The target is an IDEAL domain-containing protein from Bacillales.

Target sequence: MPSHSIAFYEEQFKVYIMENMLGEKTETLKDFLLQLIDDHQNDYKEINYAYLKVKKELLGTKDNIENGKL

Starting minibinder: SAPEELIELLENIDPKEVDKDDLKEVVDKFVEVVEEFKKNKKSKEEIKKLIDKFKEIPAKIAEENEDGDNPDVNFLIFLIDFMILFLEVILLLQ

Predicted starting complex, target first:
């Protein structure tokens, strides 16, 4: 049984990549990553799926900006 | 500097002996890099050099972990990919 859901990790990645870089959150990136170290053997599928989904969204946004689609 | 210390740490990790303590040390150093970048804006060139350096490391680690049975090595590769993505977002926002 995974400790956390895909939706939980998806939201965490969004917080620590998107919102932290914009300066809107003061959450501790360290605590999040240390939690992933503890969780990765049990939650590998959930972590990877959530990460790849967030990564794909971020890279899609980057392509749109660079190609002048905005 | 924190970026140079992180690169040195990653280059000196023995992929055959990676454990959770190594992963925690990488996390500590990466957080220092993020804090440094928030305090002191780095040039795009400096950030691109760091990204290029990080991209070289996963292939070397994967080659030395040919048995593929150490989950901490697999997570180290994941962490490096996460750090690369984080830096690429910084470049985008500059």
């Amino acid at each position: 049984m995974p400790s956390h859901s895909i939706a939980f990790y998806e939201e965490q990645f969004k917080v620590y990549i998107m919102e932290n870089m914009l300066g809107e959150k003061t959450e501790t990136l360290k605590d999040f990553l240390l939690q992933l170290i503890d969780d990765h053997q049990n939650d590998y599928k959930e972590i990877n799926y959530a990460y790849l989904k967030v990564k794909k969204e971020l890279l899609g946004t980057k392509d749109n900006i660079e190609n002048g689609k905005l | 500097s924190a970026p140079e210390e992180l690169i040195e740490l990653l280059e000196n990790i023995d992929p055959k002996e990676v454990d959770k303590d190594d992963l925690k040390e990488v996390v500590d150093k990466f957080v220092e890099v993020v804090e440094e970048f928030k305090k002191n804006k780095k040039s795009k060139e400096e950030i691109k050099k760091l990204i290029d350096k990080f991209k070289e490391i996963p292939a070397k680690i994967a080659e030395e972990n040919e048995d593929g049975d150490n989950p901490d090595v697999n997570f180290l590769i994941f962490l490096i990919d996460f750090m690369i993505l984080f830096l690429e977002v910084i470049l985008l926002l500059q």

Every structure and every shift in binding described here comes from computation, not from measurement.

What happens if the binder takes K20A+F78Q? Predicted binding stays about the same, so the starting design remains the incumbent. On binder helix 2, Ala20 only grazes the target's Ile37, against which lysine rested. On helix 4, Phe78 nestled among the target's Phe13, Leu36, Ile47 and Tyr51, whereas polar Gln78 merely skims the surface. The contacts do not explain why these losses are tolerated.

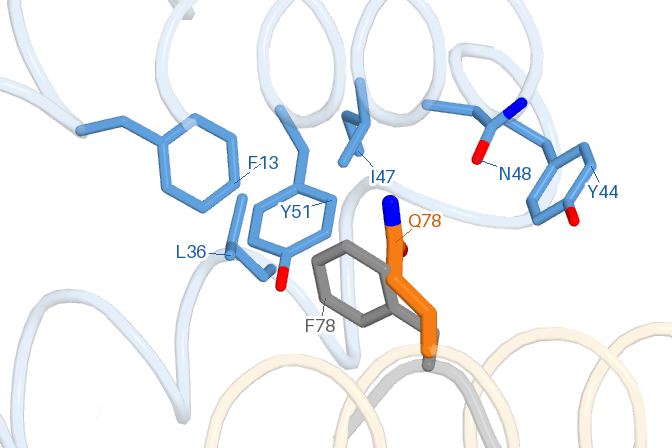
F78Q, with the old side chain gray, the new one orange, and target residues including Phe13, Leu36, Ile47 and Tyr51 blue. Dashes in these pictures mark polar contacts in a single prediction; a bond that most other predictions lack is treated as absent in the text.

How does a charge on helix 4, L85D, fare? The complex is predicted to be about as stable as before. Leucine lay against the target's Tyr51, Lys55 and Leu58; aspartate hydrogen-bonds to Tyr51 and forms a salt bridge with Lys55. The binder's Asp81 loses its own hydrogen bonding to Tyr51, so gains and losses may cancel.

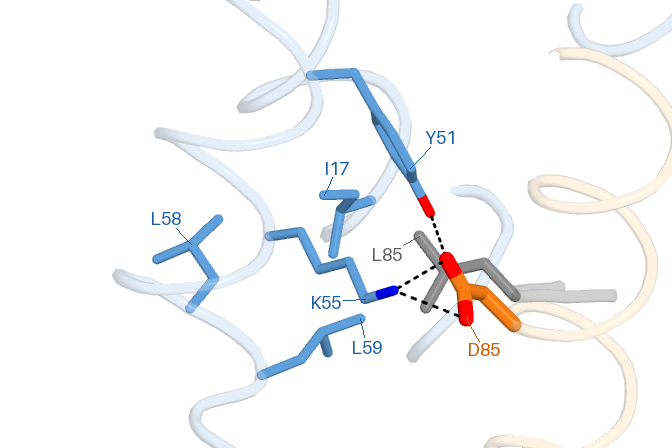
L85D beside the target's Tyr51, Lys55 and Leu58.

What does F78Q do alone? Again, no real shift in binding is expected. Glutamine gives up the ring's hydrophobic packing and just brushes the target's Ile47, Asn48 and Tyr51. This suggests that K20A was not hiding a penalty earlier.

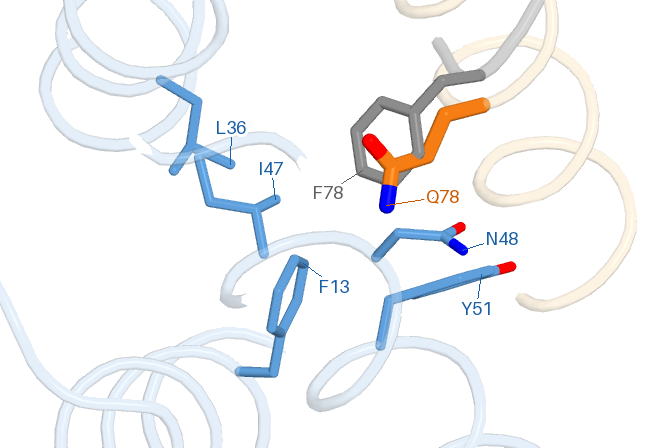
F78Q among the target's Phe13, Leu36, Ile47, Asn48 and Tyr51.

And if I90A shortens a side chain on helix 4? This is predicted to stabilize the complex, and the variant becomes the incumbent. Neither residue holds a lasting contact with the target, and the binder's Val89 even loses touch with the target's Met21. A smaller side chain might let the helices settle differently, but the contacts offer no explanation.

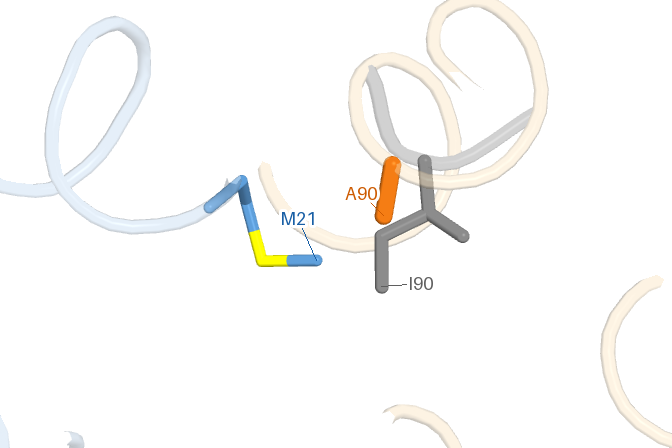
I90A, shown with the target's Met21.

With Ala90 carried forward, what does F75M do? It leaves predicted stability essentially level. Methionine on helix 4 covers the same target residues as phenylalanine, Leu36, Ile37 and His40, so a flexible hydrophobic chain can apparently stand in for the ring here.

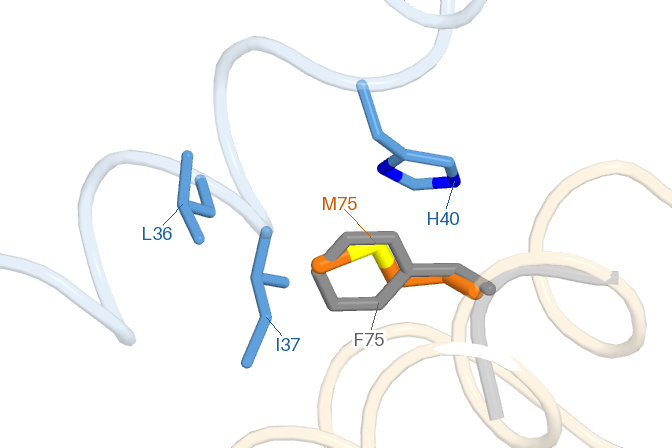
F75M against the target's Leu36, Ile37 and His40.

Does K55Y, on binder helix 3, matter? The variant is expected to bind much like the incumbent. Neither lysine nor tyrosine engages the target consistently, which probably accounts for the indifference.

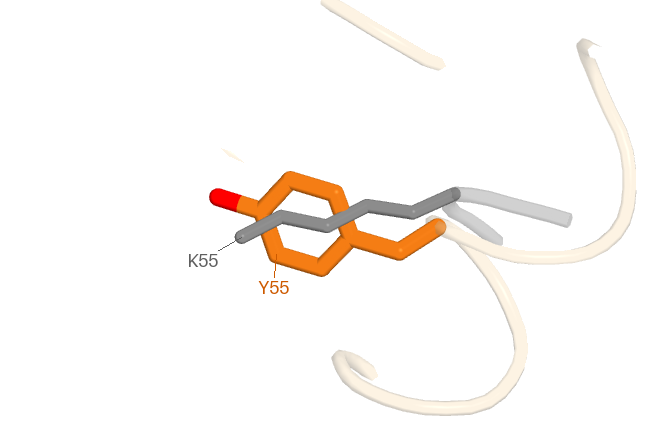
K55Y on the binder, with no target residue near enough to draw.

What about K38Q+F75M? The pair is predicted neither to stabilize nor to destabilize the complex. On binder helix 2, Lys38 hydrogen-bonded to the backbone of the target's Gly23, while Gln38 has only glancing contacts nearby. Met75 preserves the ring's partners, and a new salt bridge from the binder's Lys24 to the target's Asp38 may offset the lost bond.

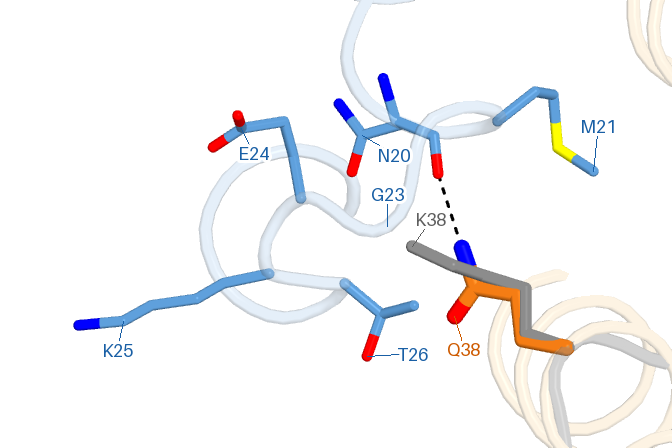
K38Q near the target's Asn20, Met21, Gly23, Glu24 and Thr26.

Suppose the pairing is K38Q+L93M instead? Expected binding hardly moves. This time Gln38 hydrogen-bonds to the target's Thr26 and the backbone of its Leu22, plausibly a fair exchange for the bond to Gly23. At the end of helix 4, both leucine and methionine at position 93 scarcely reach the target.

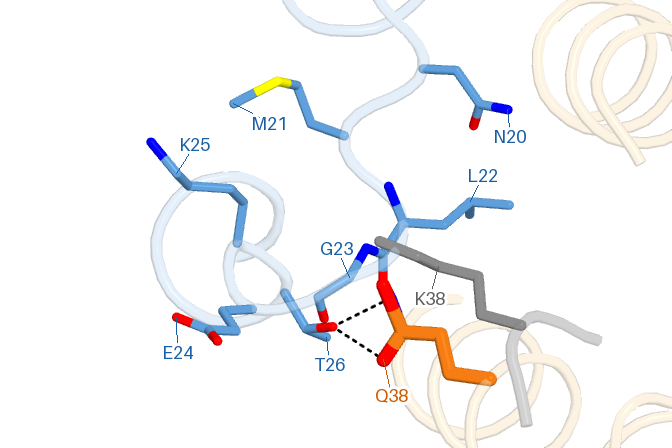
K38Q with the target's Leu22, Gly23 and Thr26.

What comes of reversing a charge and trimming a leucine in K38E+L92A? The prediction is a tie with the incumbent. Like lysine, Glu38 bonds to the backbone of the target's Gly23, so a positive charge seems unnecessary in this setting. Ala92, on helix 4, gives up leucine's contact with the target's Lys62.

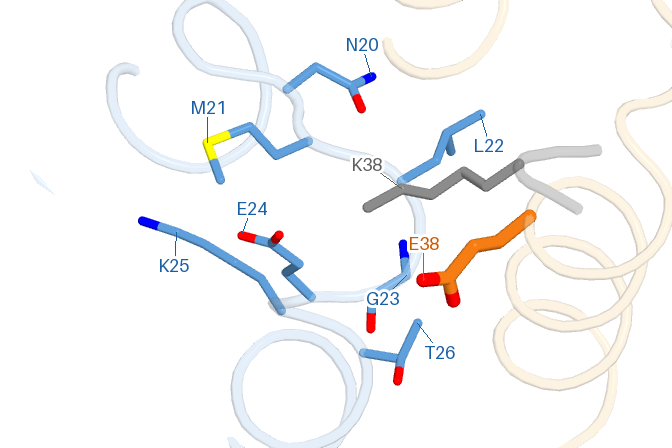
K38E alongside the target's Leu22 and Gly23.

How does helix 2 take V31A? The variant is expected to be neither a stronger nor a weaker binder. Alanine still leans on the target's Lys30, as valine did, so a methyl group may suffice for that contact.

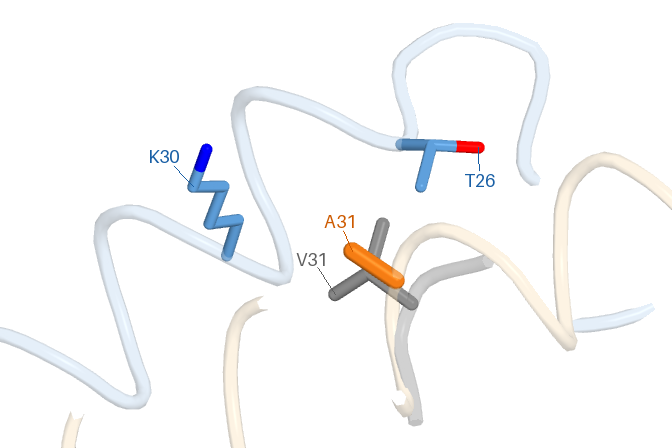
V31A next to the target's Thr26 and Lys30.

What if L93D puts an acid near the binder's C-terminus? Modelled stability is little changed. Leucine only brushed the target's Met21, and aspartate only brushes its Asn20. The position seems too peripheral for its chemistry to count for much.

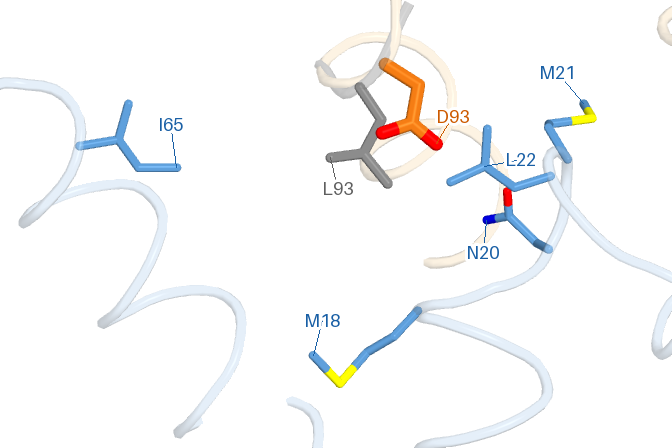
L93D near the target's Met18, Asn20 and Met21.

Where does K24R+I47K lead? It leads to roughly the same predicted affinity. On helix 2, Arg24 keeps lysine's contact with the target's Leu34 but trades packing against Ile37 for a salt bridge with Asp38, perhaps an even swap. Binder position 47, on helix 3, has no persistent target partner either way.

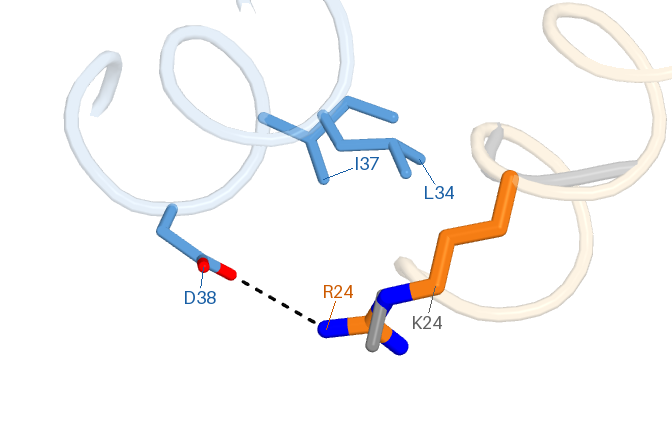
K24R beside the target's Leu34, Ile37 and Asp38.

What would you expect from F30W+E88L? Computed binding comes out about even. Although larger, Trp30 on helix 2 only grazes the target's Leu33, where phenylalanine sat firmly, and Leu88 on helix 4 forfeits glutamate's salt bridge to the target's Lys62. The binder's Leu85 newly reaches the target's Leu59, but whether that compensates is unclear.

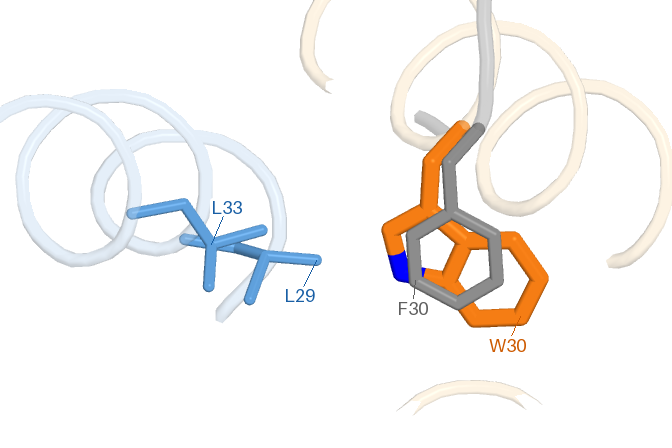
F30W with the target's Leu29 and Leu33.

How about shifting the charge of helix 4 with D81N+L92K? This variant is expected to be a stronger binder and takes over as the incumbent. Asn81 still rests on the target's Tyr51, though without aspartate's hydrogen bonding to it or the salt bridge to the target's Lys55. Where leucine touched the target's Lys62, Lys92 hydrogen-bonds to the backbone of its Leu58, a job suited to a long side chain tipped with an amine.

Elsewhere, the binder's Phe30 and Val31 gain the target's Leu29 and Phe30 also reaches Met21, while the binder's Phe82 lets go of Leu29 and Leu33. The new bond or this repacking may be responsible, but neither change is tested alone, so neither can claim the credit.

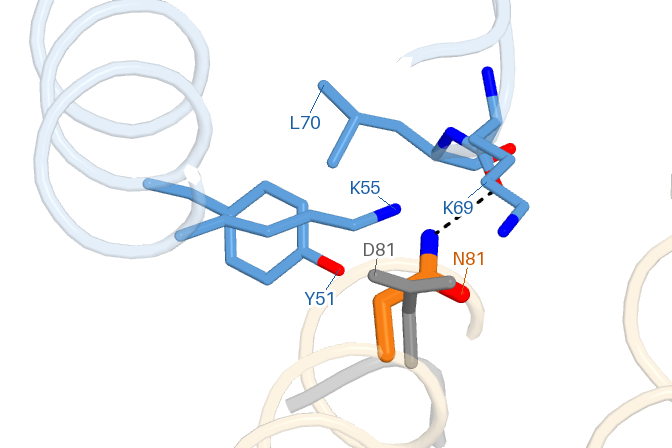
D81N, with target residues including Tyr51 and Lys55.

Building on Asn81, Ala90 and Lys92, what does F37I+K38Q do? It is predicted to destabilize the complex. Gln38 retains lysine's hydrogen bond to the backbone of the target's Asn20 but not its packing against Met21, and the binder's Phe30 and Val31 lose their recently gained contacts. Binder position 37 has no regular target partner before or after, yet might help position helix 2, so either change could be at fault.

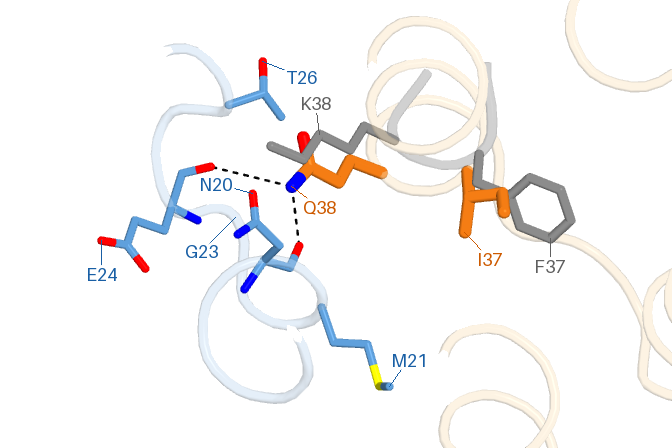
F37I+K38Q near the target's Asn20, Met21 and Thr26.

What does K38Q+F75M do to this incumbent? Now a weaker binder is expected. Met75 again keeps the ring's partners, and Gln38 bonds to the target's backbone at Asn20 and Glu24. However, binder positions 30, 34 and 38 all lose their packing on the target's Met21. The same pair was neutral earlier, perhaps because that cluster had yet to form.

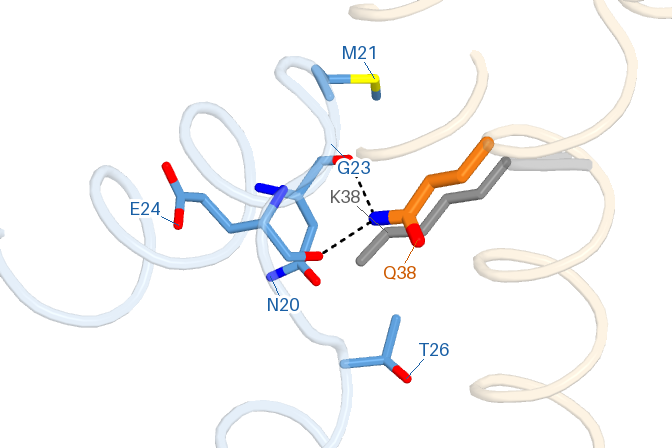
K38Q among the target's Asn20, Met21, Gly23 and Glu24.

What happens when F78I swaps a ring for a branched chain? The change is predicted to destabilize the complex greatly. Ile78 keeps the target's Ile47 but abandons Phe13, Leu36 and Tyr51 for Tyr44 and Asn48. Lost aromatic packing cannot be the whole story, since glutamine was tolerated here in the starting design. This incumbent may depend more on the ring, or isoleucine's branching may fit the site poorly.

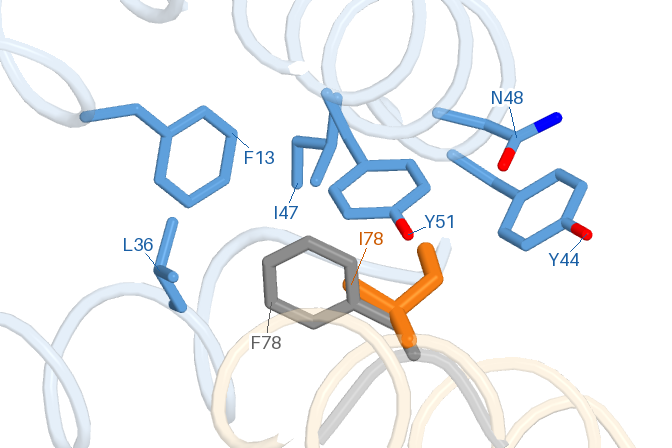
F78I amid the target's Phe13, Leu36, Tyr44, Ile47, Asn48 and Tyr51.

The best design overall therefore carries D81N+I90A+L92K. It is expected to be a far stronger binder than the start, and its interface is modelled with confidence.

Final sequence: SAPEELIELLENIDPKEVDKDDLKEVVDKFVEVVEEFKKNKKSKEEIKKLIDKFKEIPAKIAEENEDGDNPDVNFLIFLINFMILFLEVALKLQ

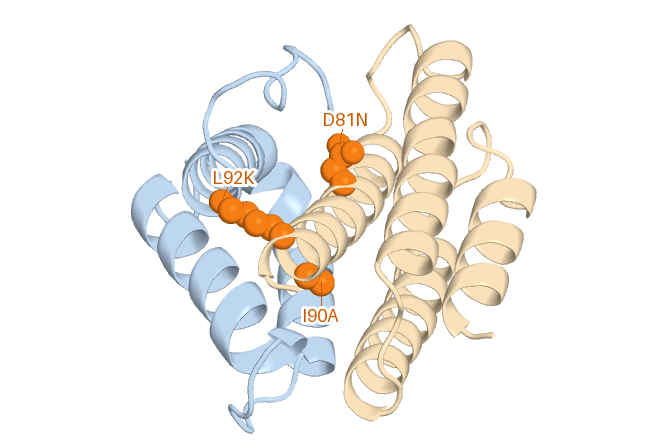
The whole final complex, with the target pale blue, the binder pale orange and the side chains that differ from the start as orange spheres.

So what does this target want from a binder? The predictions favor a largely hydrophobic face built from helices 2 and 4. On helix 2, Leu23, Val27, Phe30, Val31 and Val34 cover the target's Met21, Leu29, Leu33, Leu34 and Ile37. On helix 4, Phe75, Phe78, Phe82 and Phe86 supply aromatic bulk, while Leu85 and Val89 meet the target's Ile17 and Leu59. Polar binder residues complete the interface: Asp28 pairs with the target's Lys30, Asp72 bonds to its His40, and Lys38 and Lys92 reach its backbone.

The predictions also favor a small side chain at binder position 90, and neutral Asn81 together with Lys92. With those in place, they argue against isoleucine at 78 and against K38Q combined with F37I or F75M, both of which loosen packing around the target's Met21. New salt bridges from binder positions 24 or 85 bring no predicted gain, and a change tolerated in one design needs checking again in the next.